# Designing a minibinder for 8-oxo-dGTP diphosphatase

The target is 8-oxo-dGTP diphosphatase from Streptosporangiales.

Target sequence: MRLHRHRDQHARPGPQHPRLAARRDYPASVTTASGLDIHQLHADADRDGITKLVVGAIVHTDGQVLILRRSAEDTFMAGIEELPSGGVEPGENLLTALERELAEEIGWTGPLTLDPGFVTHFDYISGSGRKARQYTFGLAHHGRPIVLSTEHTAHRWLHPADLTDSDVTDETAQVIRDWTAA

Starting binder: MKEELKEEIKEKIKEIIEYIDKIADSIPEKVDRYLAIMRSILYKALETGEIPEEDEENLEEFIESGSKKNDENLQKLGEMFDEALDVVEEYLD

Backbone model:
């Protein structure tokens, strides 16, 4: 498994999140099937002082990556293109959150089969000052229709060689590059 | 005096952070990340004594789009950032 190294941590102390103890008992089959250790990803975040988790997805087909264009009515980031992504809610582990976000944002149905050995992350400070980490996973698109929520107005399949022809952020571009290098 | 404006900017930023925390469950994650960027522009202005044109344009666009939100919490955030920017601009004069 190739797990990206997290960035250097703030020296800022914070209370340990209760380690998401209610969600620490992950199904062993998830670890074996994908080669990803979801429990370890949570433990890494806890060790690094992360108190806010976000999940993202490289949904891919034929070497191309699904990107979504944000709605102008979603206001603050109109016109930006992005990966499907969202925050981990109380009571969720990373995979439960990923399933929910894909269902909500692109109408995903059925099980998630994650790309073996791929996860990458980046850290940031949230609007409320919490240390946050986004873990991004890869998975092949199952071929069923993409059904967008009102948060997005369009979708397209982007070849990574054409990243300069997209409106993704620098962090999103790096996530896509990490995927191509994996 | 400049020191009074500096303290007022700090208070405006604190109010923004507290409000974001108060409504955190209702803020989409992507909006939260964008708010963190906008907040960092205010801190940078305070610490360096200037605001790069690109950063100011981004913050002004954020503020101007606030009146078009269908979310009262996001509208309030736009107003709070607008008030903070007003004080920053006075501080930088």
């Amino acid at each position: 498994m190739r797990l990206h190294r997290h960035r250097d941590q703030h020296a800022r102390p914070g209370p340990q999140h209760p380690r998401l103890a209610a969600r620490r008992d992950y199904p062993a089959s998830v670890t074996t099937a994908s080669g990803l250790d979801i429990h370890q990803l949570h433990a890494d975040a806890d060790r690094d002082g992360i108190t806010k988790l976000v999940v993202g997805a490289i949904v891919h087909t034929d070497g191309q990556v699904l990107i979504l264009r944000r709605s102008a009515e979603d206001t603050f980031m109109a016109g930006i293109e992005e990966l499907p992504s969202g925050g981990v809610e109380p009571g969720e582990n990373l995979l439960t959150a990923l399933e929910r976000e894909l269902a909500e944002e692109i109408g995903w149905t059925g099980p998630l089969t994650l790309d073996p050995g791929f996860v990458t992350h980046f850290d940031y400070i949230s609007g409320s000052g919490r240390k946050a980490r986004q873990y991004t996973f890869g998975l092949a698109h199952h071929g069923r229709p993409i059904v967008l929520s009102t948060e997005h107005t369009a979708h397209r399949w982007l070849h990574p060689a054409d990243l300069t022809d997209s409106d993704v952020t620098d962090e999103t571009a790096q996530v896509i590059r990490d995927w191509t290098a994996a | 005096m400049k020191e009074e404006l500096k303290e007022e900017i700090k208070e405006k930023i604190k109010e923004i952070i507290e409000y974001i925390d108060k409504i955190a469950d209702s803020i989409p994650e992507k909006v939260d990340r964008y708010l963190a960027i906008m907040r960092s522009i205010l801190y940078k202005a305070l610490e360096t004594g200037e605001i790069p044109e690109e950063d100011e344009e981004n913050l002004e666009e954020f503020i101007e789009s606030g009146s078009k939100k269908n979310d009262e919490n996001l509208q309030k955030l736009g107003e709070m950032f607008d008030e903070a920017l007003d004080v920053v601009e006075e501080y930088l004069d």

All structures and binding outcomes here are predicted by computation; none is measured.

## Helix 2 and its flanking helices

Problem 1. Binder Ile20 rests against target Gly127 and Ser128, Glu29 pairs with target Lys52, Tyr34 touches target Phe76 and Met77, and Arg39 hydrogen-bonds to the target backbone. What does I20R+E29F+Y34F+R39H do?

Solution. Predicted affinity falls, so the starting binder remains the template for further mutations. The candidate cannot be placed reliably. Losing the charges at 29 and 39 may matter, but no mutation is isolated.

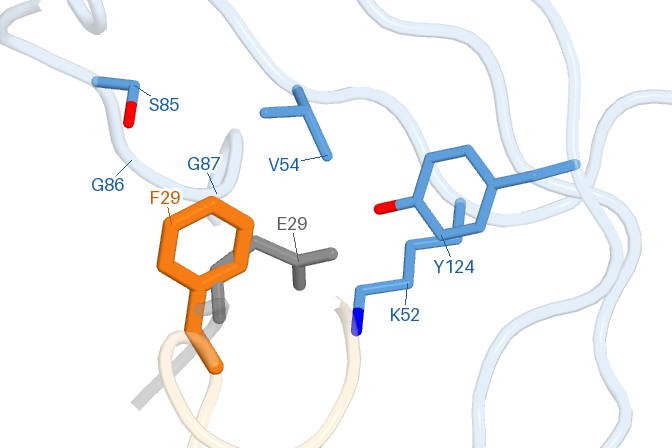
E29F is shown with the old side chain gray, the new one orange, and target residues, including Lys52, Val54 and Tyr124, blue. Here and below, any dashes link polar atoms that lie close in one sampled model; the text follows the consensus of the predictions, so the two can differ.

Problem 2. Binder Ala24, on helix 1, has no lasting contact, while Val31, on helix 2, touches target Phe76. How does A24E+V31D fare?

Solution. The pair is predicted to be advantageous and enters the template. In a shifted pose, Asp31 still touches target Phe76, hydrogen-bonds to its backbone and forms a salt bridge with target Arg70. Glu24 only grazes target Arg130. A carboxylate at 31 probably satisfies polar partners that valine cannot.

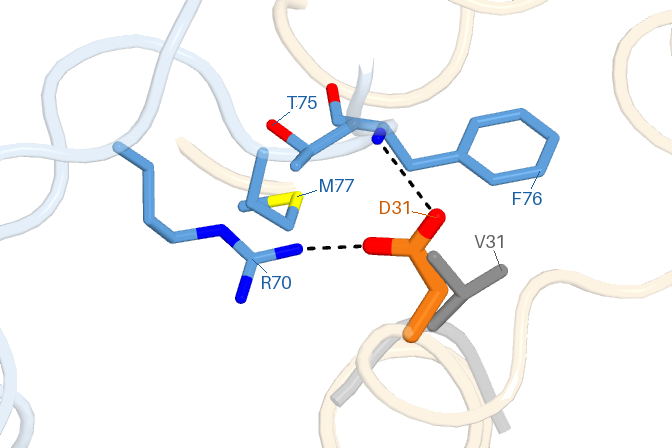
V31D is shown with target Arg70, Thr75 and Phe76.

Problem 3. Binder Glu24 grazes target Arg130, and Asp32 bonds to target Lys52 and the Gly127 backbone. What follows from E24R+D32Y?

Solution. The predicted effect is strongly negative, and the template stands. No dependable pose emerges. Tyrosine cannot replace the salt bridge, and Arg24 may repel target Arg130.

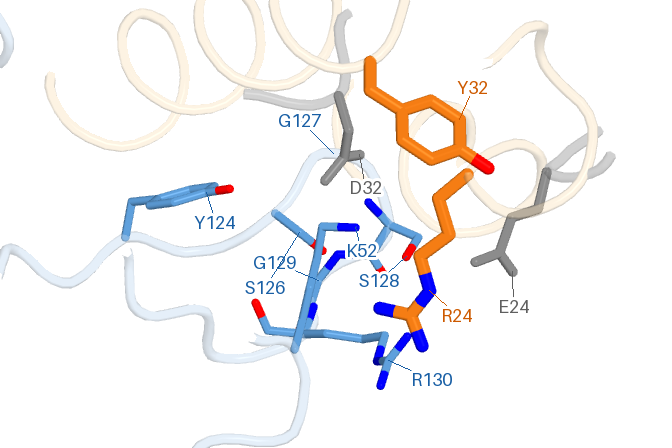
E24R+D32Y is laid onto the earlier pose, beside target Lys52, Gly127 and Arg130.

Problem 4. Binder Ile17, on helix 1, brushes target Gly127 and Ser128, while Ala36, on helix 2, sits against target Ser126. What about I17K+A36Q?

Solution. This candidate is predicted to be damaging and is dropped. Lys17 makes only glancing contact, Gln36 meets target Ile125, and binder Arg33 loses target Phe122 and Thr169 as the pose moves. Glutamine may be too long for the space alanine occupies.

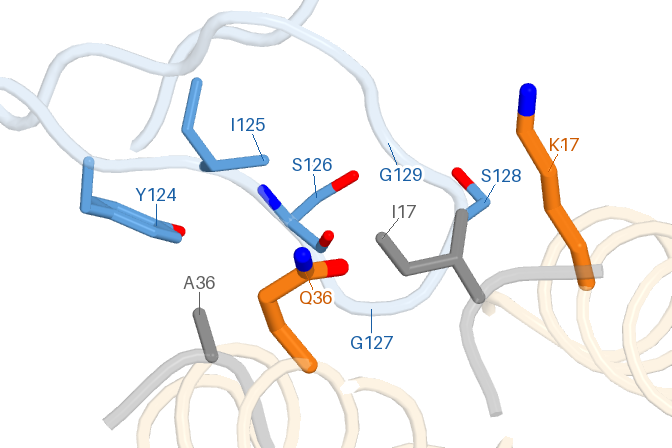
I17K+A36Q is shown along target Tyr124 through Gly129.

Problem 5. Binder Tyr34 hydrogen-bonds to target Glu82. Together with binder Met38 and helix 3 residues Phe62 and Ser65, it also covers target Phe76 and Met77. What does Y34H+M38H+F62H+S65M do?

Solution. Predicted affinity falls sharply, leaving the template unchanged. Without a trustworthy pose the cause is uncertain, but polar histidines probably cover this hydrophobic patch poorly, and methionine lacks the hydroxyl that Ser65 offers the target backbone.

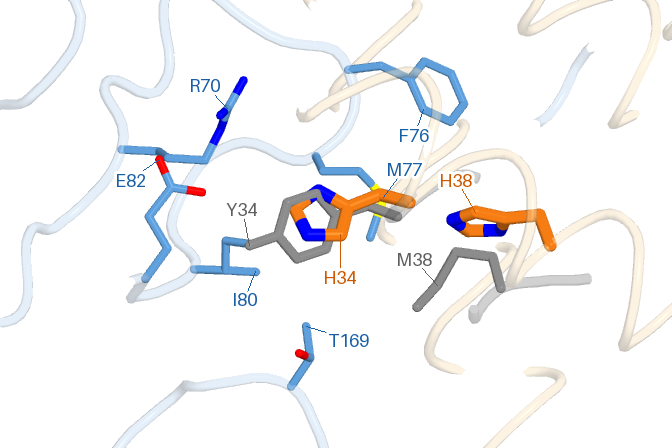
Y34H+M38H is shown with target Phe76, Met77 and Glu82.

Problem 6. Binder Ile20, on helix 1, touches target Gly127 and Ser128, while Tyr43, on helix 2, has no regular partner. How does I20T+Y43E fare?

Solution. Predicted affinity rises greatly, and both mutations carry forward. Thr20 keeps the same neighbours, and Glu43 remains unengaged. The pose adjusts, bringing binder Asp21 against target Ser128. A smaller, polar residue may suit this loop, though the contacts do not explain so large a gain.

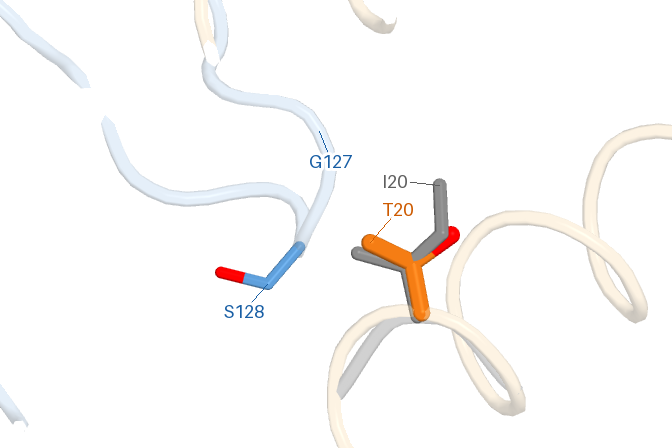
I20T is shown beside target Gly127 and Ser128, with the old binder laid onto the new pose.

## Helix 3 and the target loop around Ala78

Problem 7. Binder Leu35 touches target Phe76. Binder Ile41, Glu61 and Val87, on helices 2, 3 and 4 respectively, make no persistent contact. What follows from L35I+I41K+E61N+V87L?

Solution. The predicted effect is positive, and all four join the template. With the pose shifted, Lys41 forms a salt bridge with target Glu171, while Asn61 touches target Met77 and hydrogen-bonds to the target's Ala78 backbone. Ile35 stays on target Phe76, and Leu87 finds no partner. The new polar links plausibly help, although their shares cannot be separated.

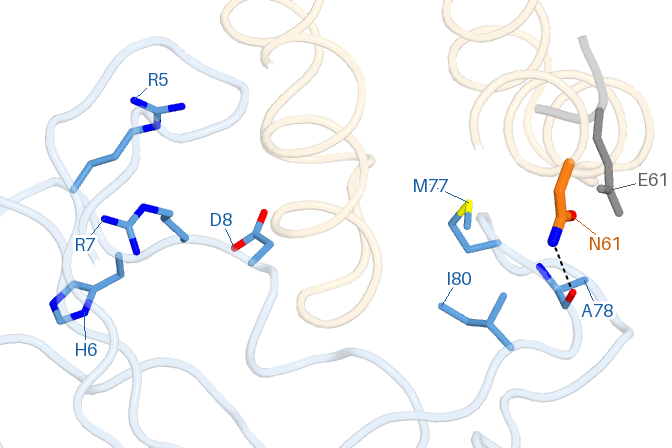
E61N is shown with target residues including Met77, Ala78 and Ile80.

Problem 8. Binder Lys41 and Asn61 hold those links, Gly66 skims target Phe76, and Asp25, on helix 1, has no stable contact. What does D25H+K41H+N61H+G66F do?

Solution. The set is predicted to be damaging and is discarded. Phe66 reaches target Phe76, but His41 loses the salt bridge, His61 loses the hydrogen bond, and His25 adds no contact. Binder Asp31 also loses its backbone bond. The added packing apparently cannot repay these losses.

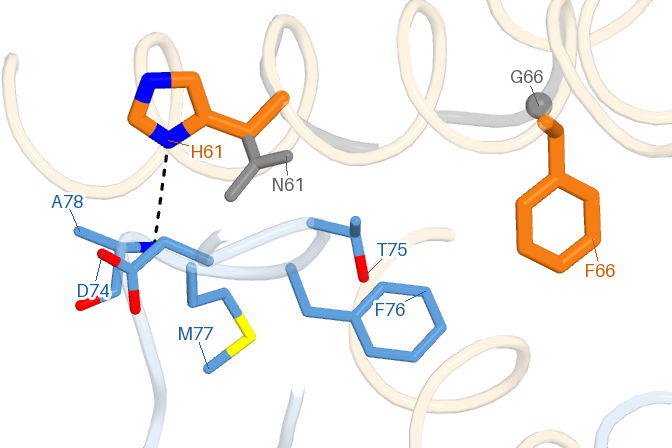
N61H+G66F is shown along target Asp74 through Ala78, with the old binder laid onto the new pose.

Problem 9. On helix 3, binder Asp55 lies near the like-charged target Asp170, and Ser65 hydrogen-bonds to the backbone of target Met77 and Ala78. How does D55R+S65H fare?

Solution. Predicted affinity falls steeply, so neither is kept. Arg55 does pair with target Asp170, but His65 lacks serine's backbone bonds, and binder Lys41 parts from target Glu171. Position 65 probably needs a small side chain, which also fits the candidate containing S65M.

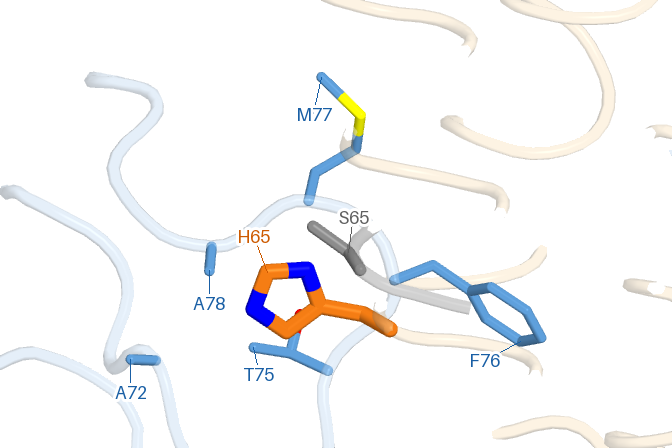
S65H is shown with target Phe76, Met77 and Ala78.

## The polar contacts of helix 2

Problem 10. Binder Arg39 hydrogen-bonds to the backbone of target Ile125, Ser126 and Gly127. What does R39I do alone?

Solution. Its predicted effect is negative, and arginine stays. Ile39 touches target Gly127 without those bonds, and binder Ile37 and Lys41 lose target Glu171. Exposed backbone carbonyls likely favor a long hydrogen-bond donor, a role that the shorter histidine tried earlier may also fill poorly.

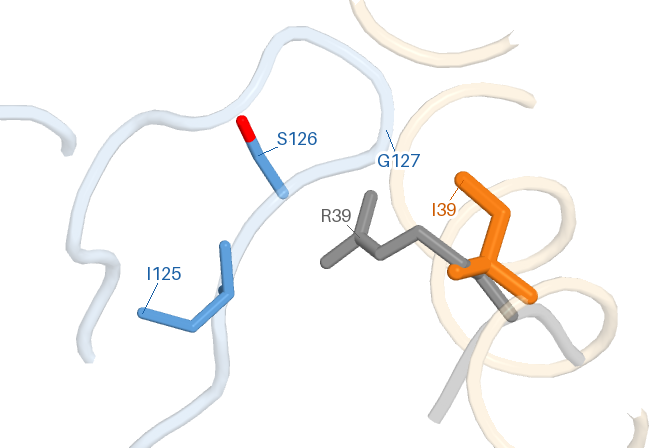
R39I is shown with target Ile125, Ser126 and Gly127.

Problem 11. Binder Asp31 bonds to target Arg70 and Phe76, while Tyr34 hydrogen-bonds to target Glu82. What about D31G+Y34F?

Solution. Predicted affinity falls, and the template is retained. The binder shifts, with Gly31 disengaged and Phe34 lying against target Phe76, Met77 and Ile80 but unable to bond to Glu82. Either loss of polar contact could be responsible.

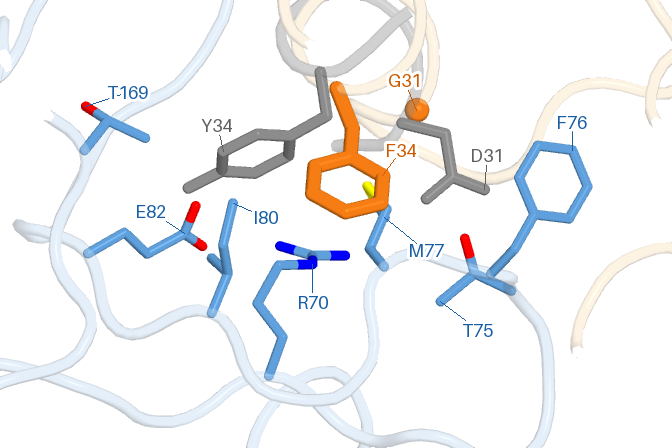
D31G+Y34F is shown with target Arg70, Phe76 and Glu82.

## Around target Phe76

Problem 12. Binder Leu77, on helix 4, has no sustained contact with the target. What follows from L77I?

Solution. The mutation is predicted to be advantageous and is adopted. Ile77 reaches target Phe76, and binder Arg33 and Ile35 gain contact with target Phe122 and Gly127, respectively. Branching nearer the backbone may fit the aromatic ring more snugly.

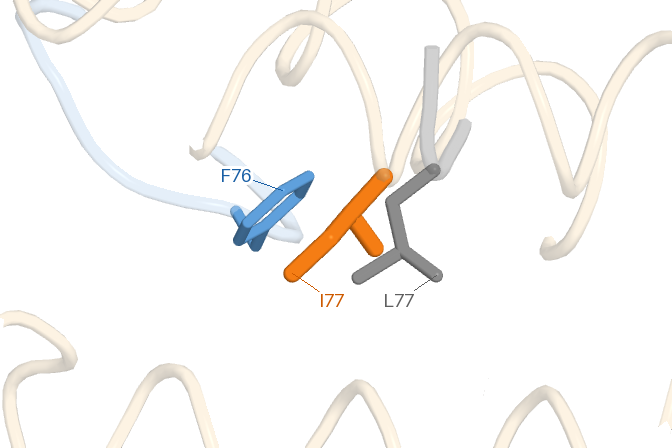
L77I is shown beside target Phe76.

Problem 13. Binder Lys68, on helix 3, is unengaged. In the following loop, Lys69 lies along target Asp74, Thr75 and Phe76, making a salt bridge and a backbone hydrogen bond with Asp74. How does K68Q+K69Y fare?

Solution. The pair is predicted to be tolerated, with essentially no change, and the template keeps its lysines. Tyr69 preserves the packing and backbone bond, while Gln68 brushes target Asp74. This salt bridge therefore seems replaceable.

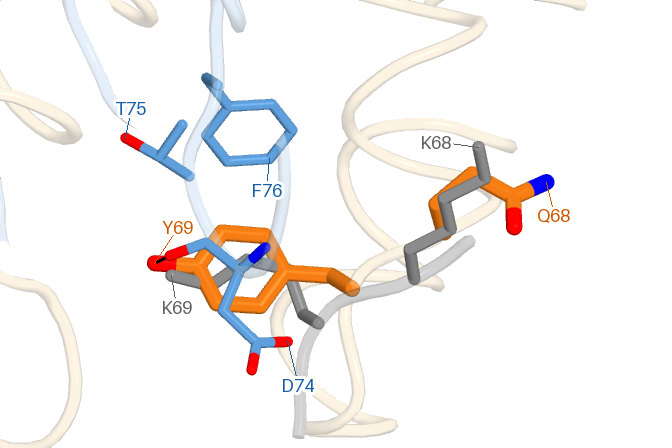
K68Q+K69Y is shown with target Asp74, Thr75 and Phe76.

Problem 14. Binder Asp21 touches target Ser128, and Ile77 touches target Phe76. What does D21S+I77F do?

Solution. The predicted effect is negative, so both are set aside. Each new residue keeps the same partner, leaving the result unexplained by contacts. Phenylalanine may be too bulky, but D21S could equally be the cause.

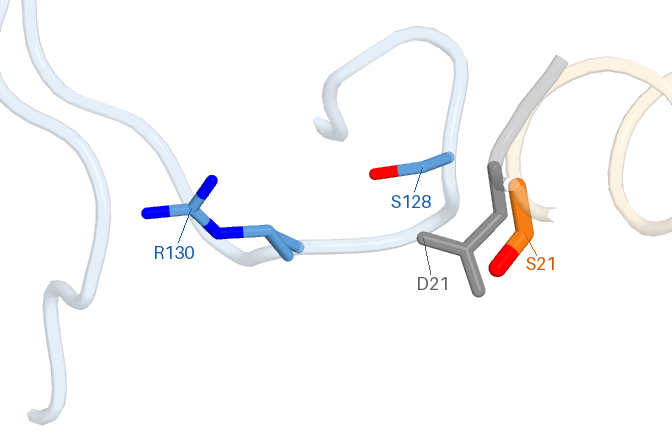
D21S is shown with target Ser128 and Arg130.

## Around target Glu82

Problem 15. Binder Lys30, on helix 2, forms salt bridges with target Glu82 and Glu105 and a hydrogen bond with target His152. Binder Tyr34 also bonds to Glu82. What follows from K30E+Y34F?

Solution. This candidate is predicted to be severely damaging and is not adopted. Glu30 puts a negative charge beside target Glu82, and Phe34 retains packing but loses the hydrogen bond. Repulsion probably contributes, although neither mutation is tested alone.

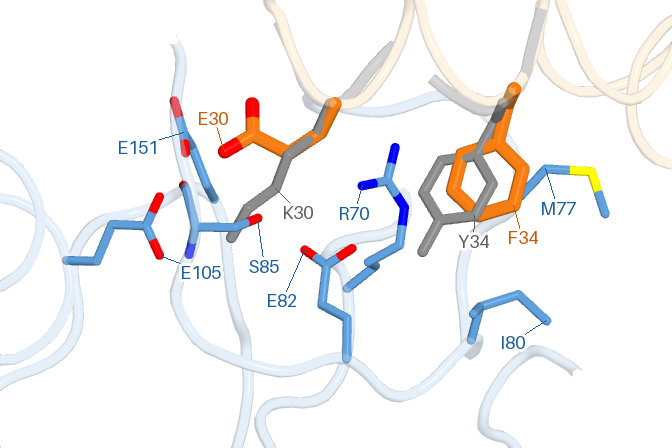
K30E+Y34F is shown with target Arg70, Glu82 and Glu105.

## The whole interface

The best design is candidate 12, carrying I20T+A24E+V31D+L35I+I41K+Y43E+E61N+L77I+V87L. Its interface is modelled with confidence, and its predicted affinity is far above the starting binder's.

Final binder: MKEELKEEIKEKIKEIIEYTDKIEDSIPEKDDRYIAIMRSKLEKALETGEIPEEDEENLENFIESGSKKNDENLQKIGEMFDEALDLVEEYLD

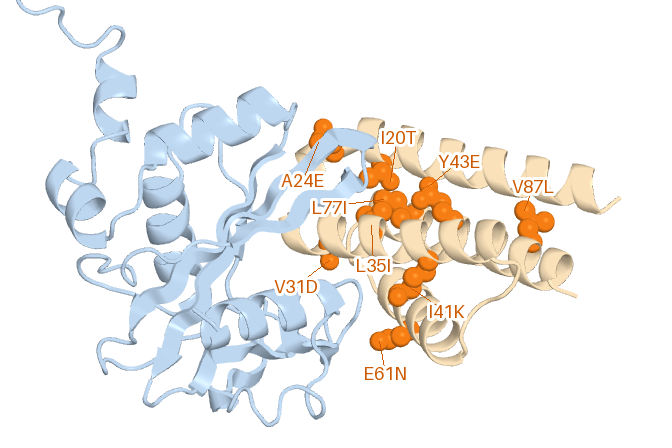
The final complex shows the target in pale blue, the binder in pale orange and the mutated side chains as orange spheres.

The predictions favor a binder whose helix 2 matches the target's charges: carboxylates at 29 and 32 for target Lys52, lysine at 30 for target Glu82 and Glu105, and aspartate at 31 for target Arg70. They also favor arginine at 39 for the target backbone and, with less certainty, tyrosine at 34 for target Glu82.

Around target Phe76 and Met77, the preferred cover is hydrophobic, from binder Ile35, Met38, Phe62, Leu74 and Ile77, edged by small hydrogen-bonding side chains at 61 and 65. Near target Ser128, polar binder residues at 20, 21 and 24 appear suitable.

The predictions discourage charge reversal at binder positions 24 and 30, bulk at 36 and 65, histidines over the hydrophobic patch, and trading backbone hydrogen bonds for packing. Only positions 39 and 77 are probed by single mutations, so the other preferences are more tentative.